Substitutions in a minibinder against Streptomyces sortase

The target was a sortase from Streptomyces, with the sequence: MSLRTTQVIVPAGTAPTFSATTASDTMEVGDRLFAVYRSAHSATVTVTVLGEQVLENGDVAPNKSYTLAIGSTTMQEKWIPLFKSYHDATTGLATITCSPLDATITMAVVRR

The starting minibinder, 73 residues long, had the sequence: QSTLDETLLQSRKEQFIEDAIEREVQRLRKTNGGITSEAEWFNLIFDAIDRIYDLAGELFEAEDADLFALLND

Co-folded model of the target and the binder:
């Protein structure tokens, strides 16, 4: 489990640093805040935002899954909005899982 | 109840934003295949994100009478 720092995209331009995913990463939530996932892995990658909110009826909000398909020569890229509703009540952070793991599966947390 | 209705409205807004971003990322990738700079790419996407969030705010904040009036036209 690894806390990901939010990288600010400035109007002049920012190239954020991408680093390998872990099985479970945590990050801030907020409007216009995103987890960007990239893969050049030879297998389909599943990235899952954990449902952390307990709803009024007592159920936990469902998980939200994203798939990065097998890329040929072009890296697959997904932009996951980090909605405030994804926060854990105790930490205030979202949790995103990644399976499988590989050095070519990377992510960055960004906002502008 | 009203709290459940607000949760459903927020969920619909979030789904709209998520879907719109995916469409725009795909569209921009297709039409900007010559972009090689990461800094340019991230600003291009965030420009689209700003437009999407503005539109979502208008659609879901105006959902009361204004949206119903629009649907009846």
């Amino acid at each position: 489990m690894s806390l990901r720092t939010t990288q600010v995209i400035v109007p002049a331009g920012t190239a954020p640093t991408f680093s390998a995913t872990t099985a479970s990463d945590t990050m801030e939530v907020g409007d216009r805040l995103f987890a960007v996932y990239r893969s050049a892995h030879s297998a389909t990658v599943t990235v899952t935002v954990l449902g952390e909110q307990v709803l009024e009826n007592g159920d936990v909000a469902p998980n939200k899954s994203y798939t990065l398909a097998i890329g040929s020569t072009t890296m697959q890229e997904k932009w996951i909005p980090l909605f405030k509703s994804y926060h854990d009540a105790t930490t205030g952070l979202a949790t995103i899982t990644c399976s499988p793991l590989d050095a070519t599966i990377t992510m960055a947390v960004v906002r502008r | 109840q009203s709290t459940l209705d607000e949760t459903l409205l927020q969920s619909r807004k979030e789904q709209f934003i998520e879907d719109a971003i995916e469409r725009e990322v795909q569209r921009l990738r297709k039409t900007n295949g010559g972009i090689t700079s990461e800094a340019e790419w991230f600003n291009l996407i965030f420009d689209a994100i700003d437009r999407i969030y503005d539109l979502a705010g208008e659609l879901f904040e105006a959902e009361d009478a204004d949206l119903f009036a629009l649907l009846n036209d």

All structures and binding effects described here, however plausible, were computed rather than measured.

Round 1. E22→D, in the binder's first helix, left computed binding about the same. The shorter acid kept the salt bridge to target K78 and also packed against that lysine, suggesting that either side-chain length could reach it. Some contacts elsewhere dropped out, including the hydrogen bond from binder E14 to target S85. The starting design remained the parent, the best design so far and the basis for the next round.

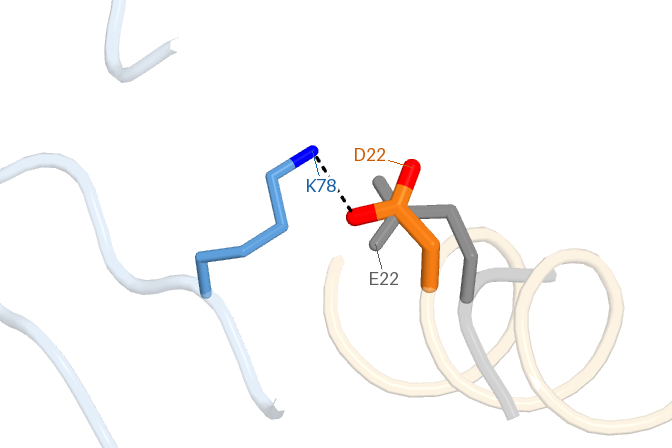
Binder E22→D beside target K78, with the old side chain in gray, the new one in orange and the target residue in blue. These views use one predicted model apiece and draw its polar contacts as dashes; only those that persist from model to model count as bonds in the text.

Round 2. With E18→R/V25→A/Y53→S, computed binding barely moved, and the parent was kept. Binder E18, in helix 1, had formed a salt bridge with target K64 and a hydrogen bond with Y66. Arginine put a like charge near K64, but packed against target K64, P81 and F83 and hydrogen-bonded to Y86. The smaller residues at binder positions 25 and 53 gave up packing on target W79 and on R32 and F34, respectively. Gains and losses may have offset each other.

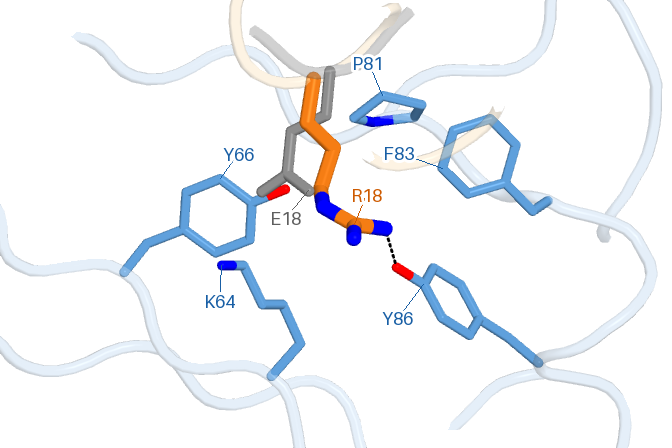
Binder E18→R with target K64, Y66, P81, F83 and Y86.

Round 3. D50→E, in helix 2, made no appreciable difference to computed binding and was not retained. The aspartate had formed salt bridges with target R32 and R112, whereas the longer glutamate paired with R32 alone and lay against it. Binder D47 still engaged R112, which may have made the lost pairing dispensable.

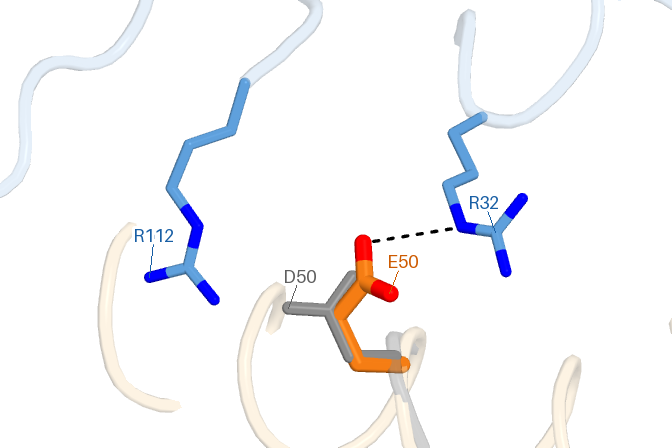
Binder D50→E with target R32 and R112.

Round 4. V25→I left computed binding level with that of the parent, which stayed in place. Valine and isoleucine both rested against target W79 from helix 1, so the extra methyl group apparently added little to an existing hydrophobic contact.

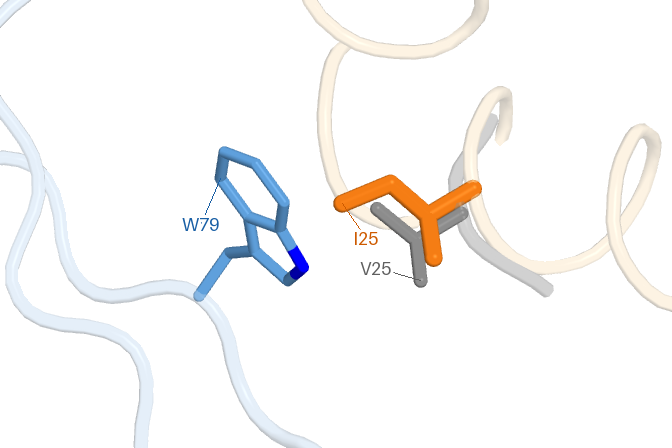
Binder V25→I beside target W79.

Round 5. The helix 2 substitutions A39→K/I45→A/F46→L had little net effect on computed binding and were set aside. Lysine kept the contacts with target loop residues G13 and T14 and added A15, while alanine at binder position 45 still reached target W79. Leucine lost the phenylalanine's contacts with target V110 and R111 but retained I9, F34, W79 and R112. The smaller nonpolar side chains probably still covered enough of this largely hydrophobic surface.

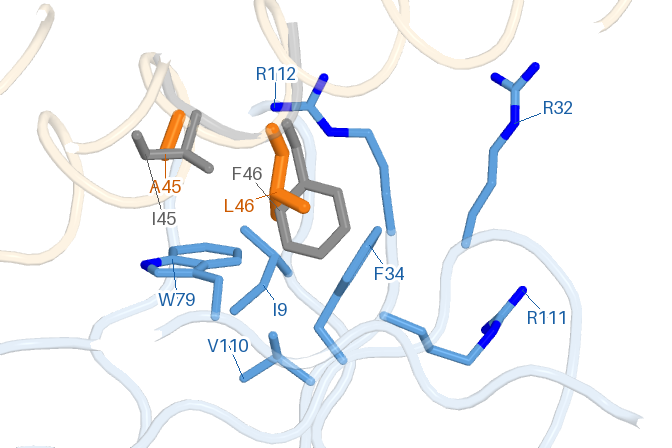
Binder I45→A/F46→L with target residues including I9, F34, W79, V110 and R112.

Round 6. When Y53→S was made alone, computed binding held steady, and the parent was unchanged. The helix 2 tyrosine had lain against target R32 and F34, whereas serine made no lasting contact with the target. The neighboring salt bridge from binder D54 to target R32 also disappeared. This part of the helix therefore seemed to contribute little, in agreement with round 2.

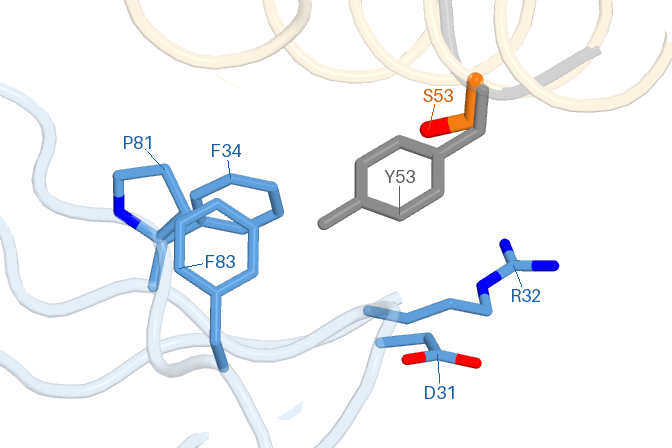
Binder Y53→S with target D31, R32, F34, P81 and F83.

Round 7. E14→P/F42→D/D50→E sent computed binding sharply down and was discarded. Binder F42, in helix 2, had nestled among target I9, P16, F18, W79 and V110. Of these, aspartate kept only I9, and although it paired with target R38, it also approached the like charge of E77. Proline at binder position 14 lost the hydrogen bond to target S85 and may have strained helix 1, while binder E50 only grazed target R32 and R112. D50→E alone had been neutral, so the lost aromatic packing was a likely cause, but its effect could not be separated from that of the proline.

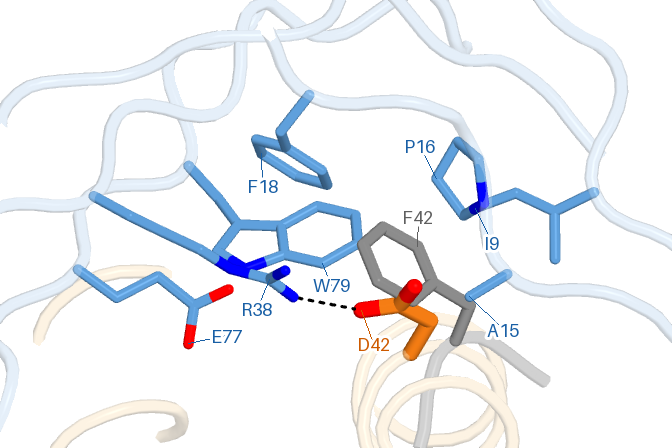
Binder F42→D with target residues including I9, P16, F18, R38, E77 and W79.

Round 8. After Y53→K, computed binding was essentially unchanged, and the parent kept its tyrosine. Lysine exchanged packing on target R32 and F34 for a salt bridge to target D31 and a hydrogen bond to its backbone. Meanwhile, binder E14, I17 and D54 lost their respective interactions with target S85, F83 and R32. The new charge pair thus brought no net benefit.

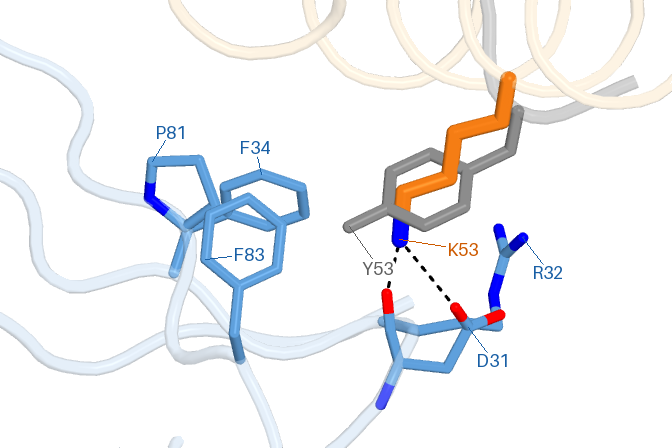
Binder Y53→K with target D31, R32, F34, P81 and F83.

Round 9. A39→G produced no clear shift in computed binding and was not carried forward. Alanine had sat against G13 and T14 in a target loop, and glycine only brushed those residues and A15. The methyl group appeared to matter little, although new packing of binder F42 on target R38 and binder I49 on target R32 may have compensated.

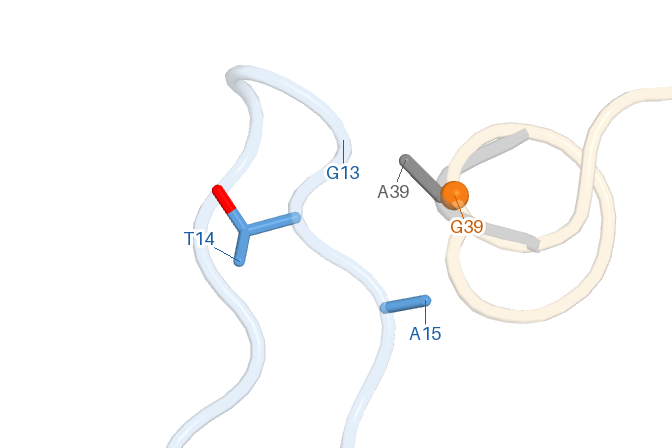
Binder A39→G beside target G13, T14 and A15.

Round 10. With F46→N, computed binding went down, so the parent was retained. Phenylalanine had spanned target I9, F34, W79, V110, R111 and R112. Asparagine stayed against I9 and R112 and hydrogen-bonded to the I9 backbone, but no longer reached the target's aromatic rings. Since leucine had been tolerated here as part of round 5, the result suggested a need for nonpolar packing that a hydrogen bond could not replace.

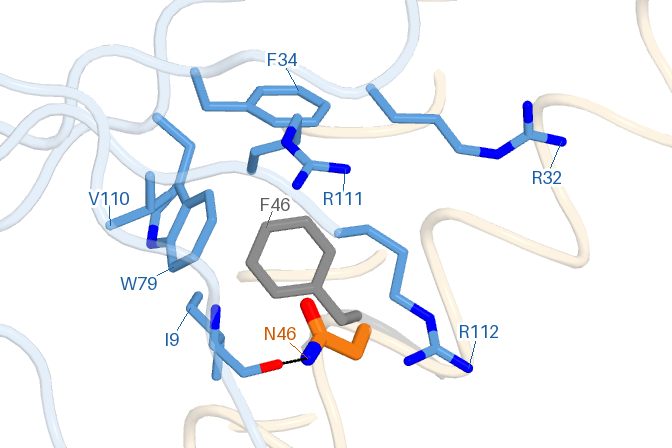
Binder F46→N with target residues including I9, F34, W79, V110 and R112.

Round 11. T7→Q, early in helix 1, moved computed binding up. Threonine had made no persistent contact with the target, whereas glutamine packed against target L55 and hydrogen-bonded to the backbone of E56. Its greater length probably let the amide reach this loop, extending the interface at a previously unused position. The variant became the parent.

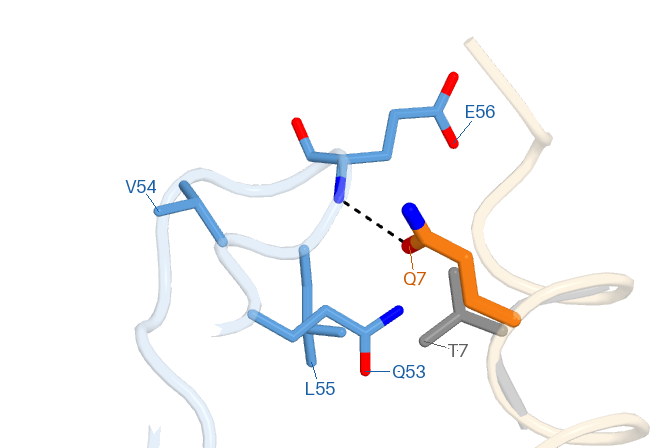
Binder T7→Q with target Q53, V54, L55 and E56.

Round 12. E22→D/V25→I/F46→E brought computed binding far down from the new parent and was rejected. Glutamate at binder position 46 formed a salt bridge with target R112 and still touched W79, but lost I9, F34, V110 and R111. Binder D22 scarcely reached target K78, while binder I25 stayed on W79. The substitutions at 22 and 25 had each been neutral in the starting design. That pointed to the cost of placing a charge on a hydrophobic patch, though F46→E was not tested alone.

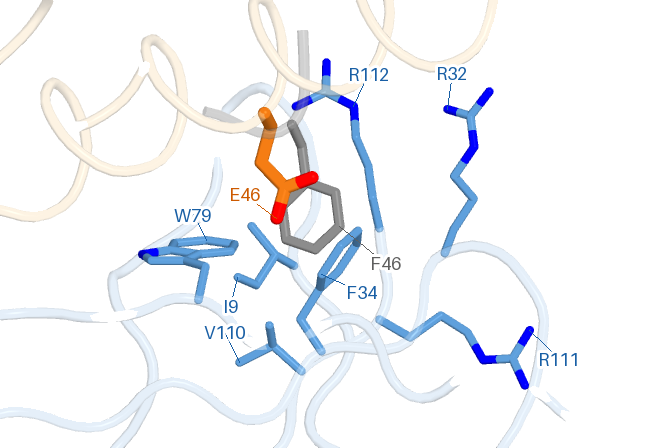
Binder F46→E with target residues including I9, F34, W79, R111 and R112.

Round 13. F46→L by itself left computed binding much as it was and did not displace the parent. As in round 5, leucine covered target I9, F34, W79 and R112 while releasing V110 and R111. Nearby, binder F42 traded target V110 for V36 and R38. Leucine and asparagine are similar in size, so their different outcomes suggested that hydrophobicity mattered more here than bulk or aromaticity.

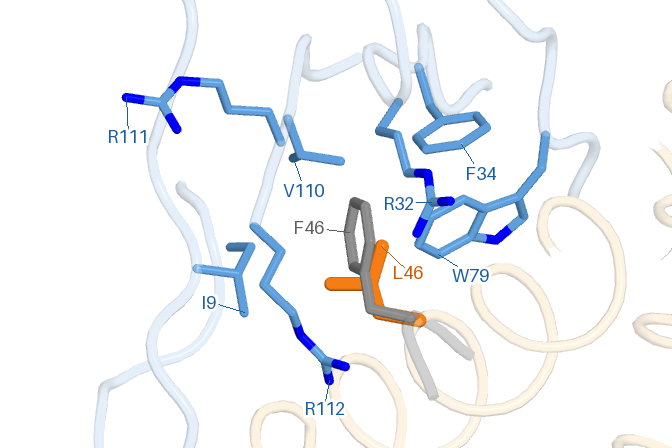
Binder F46→L with target residues including I9, F34, W79, V110 and R112.

Round 14. N43→Q, in helix 2, was neutral for computed binding and was not adopted. Asparagine had hydrogen-bonded to target R112 and to the backbone of P11. Glutamine lost the backbone-mediated bond with R112 but kept the side-chain one, and bonded to the target backbone at V10 instead. The longer amide seemed able to fill much the same role.

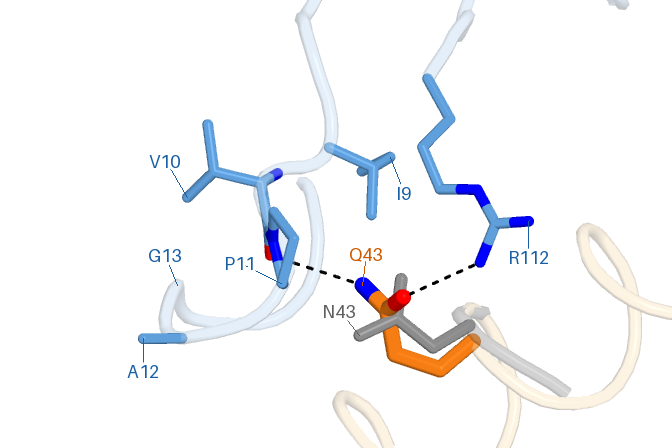
Binder N43→Q with target I9 through G13 and R112.

Round 15. The charge reversal E38→K hardly altered computed binding, and the parent stood. The helix 2 glutamate had formed a salt bridge with target R38. Lysine placed a positive charge near that arginine while preserving the packing on target A15. The pairing was presumably worth little, as is often true of salt bridges that compete with water.

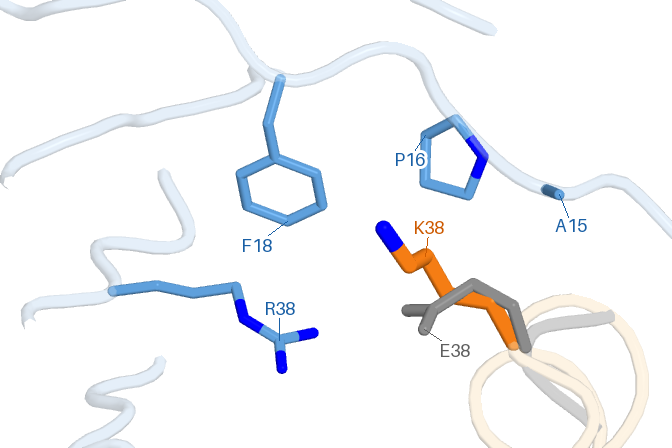
Binder E38→K with target A15, P16, F18 and R38.

Round 16. E14→Y, in helix 1, took computed binding down and was dropped. Tyrosine still lay against target F83 but lacked the glutamate's hydrogen bond to target S85. That bond had also vanished in rounds 1 and 8 without penalty, so the contacts did not fully explain the decline. The added bulk or the missing negative charge may have contributed.

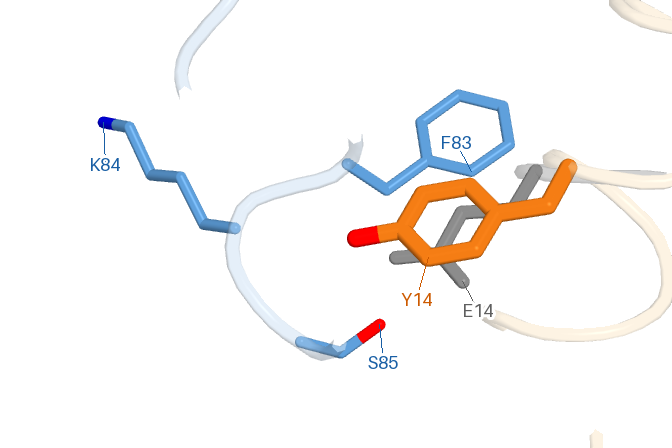
Binder E14→Y with target F83, K84 and S85.

Round 17. With N43→F/D50→W/Y53→N, computed binding went down steeply, and the parent was kept. Phenylalanine at binder position 43 rested on target P11 but gave up the hydrogen bonds to its backbone and to target R112. Tryptophan at binder position 50 replaced the salt bridges to target R32 and R112 with packing on R32, and binder N53 made only glancing contact with target D31. Because position 53 had tolerated other residues, the lost polar interactions at 43 and 50 were the likelier cause, though neither substitution was isolated.

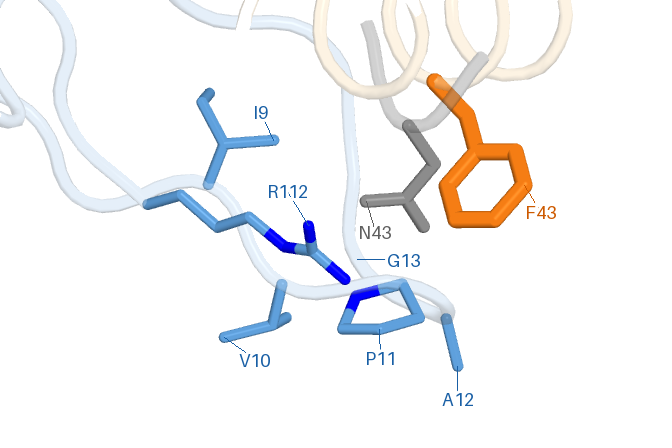
Binder N43→F with target I9 through G13 and R112.

Round 18. F46→V gave about the same computed binding as the parent and was not taken forward. Valine lost target F34, V110 and R111 but maintained packing on I9, W79 and R112. Every tolerated residue at this position was nonpolar and touched both I9 and W79, whereas asparagine had lost W79 and glutamate had lost I9. A hydrophobic link between these target residues may have been the essential feature.

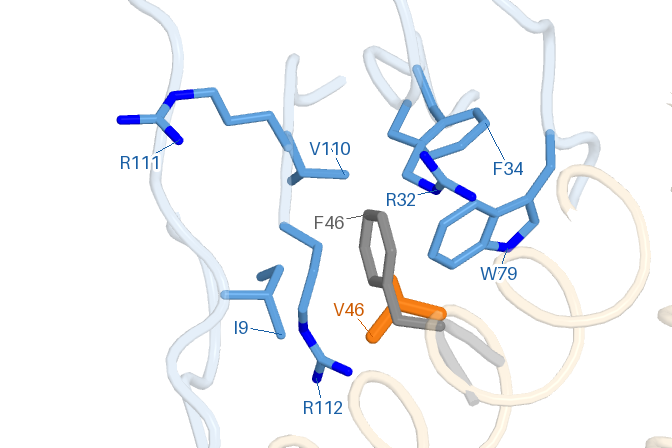
Binder F46→V with target residues including I9, F34, W79, V110 and R112.

Round 19. E18→A/N32→Y/A39→G moved computed binding up, and the variant became the parent. Alanine at binder position 18 gave up the glutamate's interactions with target K64 and Y66 and packed against P81, while binder D19 took over the salt bridge to K64. Binder position 32, in helix 1, had no stable target contact before or after. Binder G39 only skimmed target G13 to A15, as it had when neutral in round 9. The rearrangement around position 18 was a plausible source of the gain, but no single substitution could be credited.

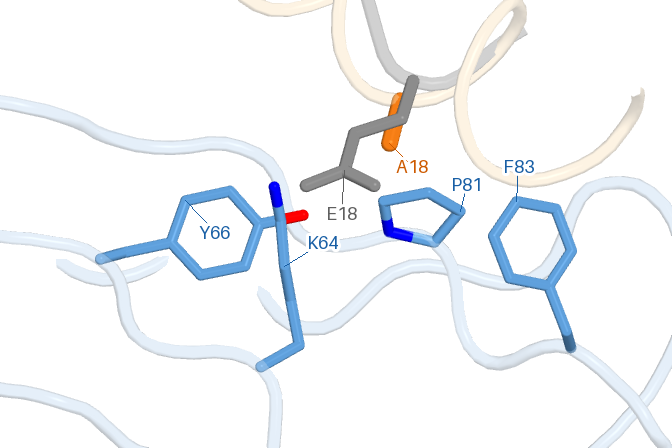
Binder E18→A with target K64, Y66, P81 and F83.

The best design overall carried T7→Q/E18→A/N32→Y/A39→G. Its computed binding was far above that of the starting design, and its interface was predicted with confidence. Its sequence was: QSTLDEQLLQSRKEQFIADAIEREVQRLRKTYGGITSEGEWFNLIFDAIDRIYDLAGELFEAEDADLFALLND

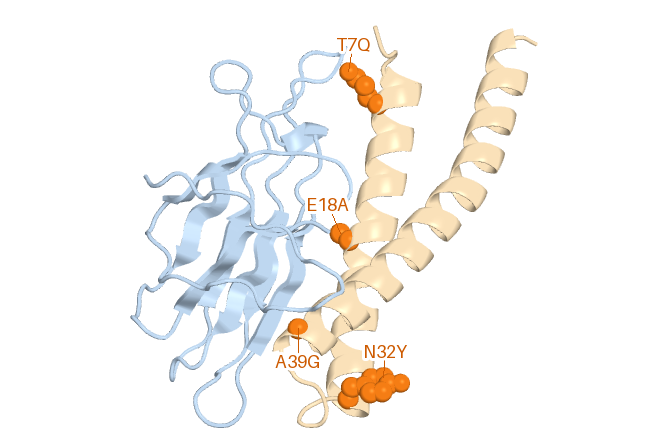
The final complex, with the target in pale blue, the binder in pale orange and the side chains that differ from the start as orange spheres.

The predictions favored a binder that covered the target's hydrophobic surface around I9, F18, F34, W79 and V110 with nonpolar side chains. Binder F42 and F46 lay at the center of this contact, supported by I21, V25, I45 and I49, and position 46 accepted phenylalanine, leucine or valine. Beside this core, the favored designs kept an amide at binder position 43 to bond with the target backbone and R112, and acids at 47 and 50 facing target R112 and R32. Along helix 1, the predictions favored glutamine at 7 to reach target L55 and E56, and glutamate over tyrosine at 14. Alanine at 18, with binder D19 pairing with target K64, was favored as part of a combination.

Binder positions 22, 25, 38, 39 and 53 tolerated the single substitutions tried but gained nothing from them. The predictions argued against a polar residue at binder position 46. They also disfavored combinations that put an acid at 46, joined an acid at 42 with proline at 14, or replaced the polar residues at 43 and 50 with large aromatics. On this target's hydrophobic patch, a new hydrogen bond or salt bridge did not appear to repay the loss of nonpolar packing.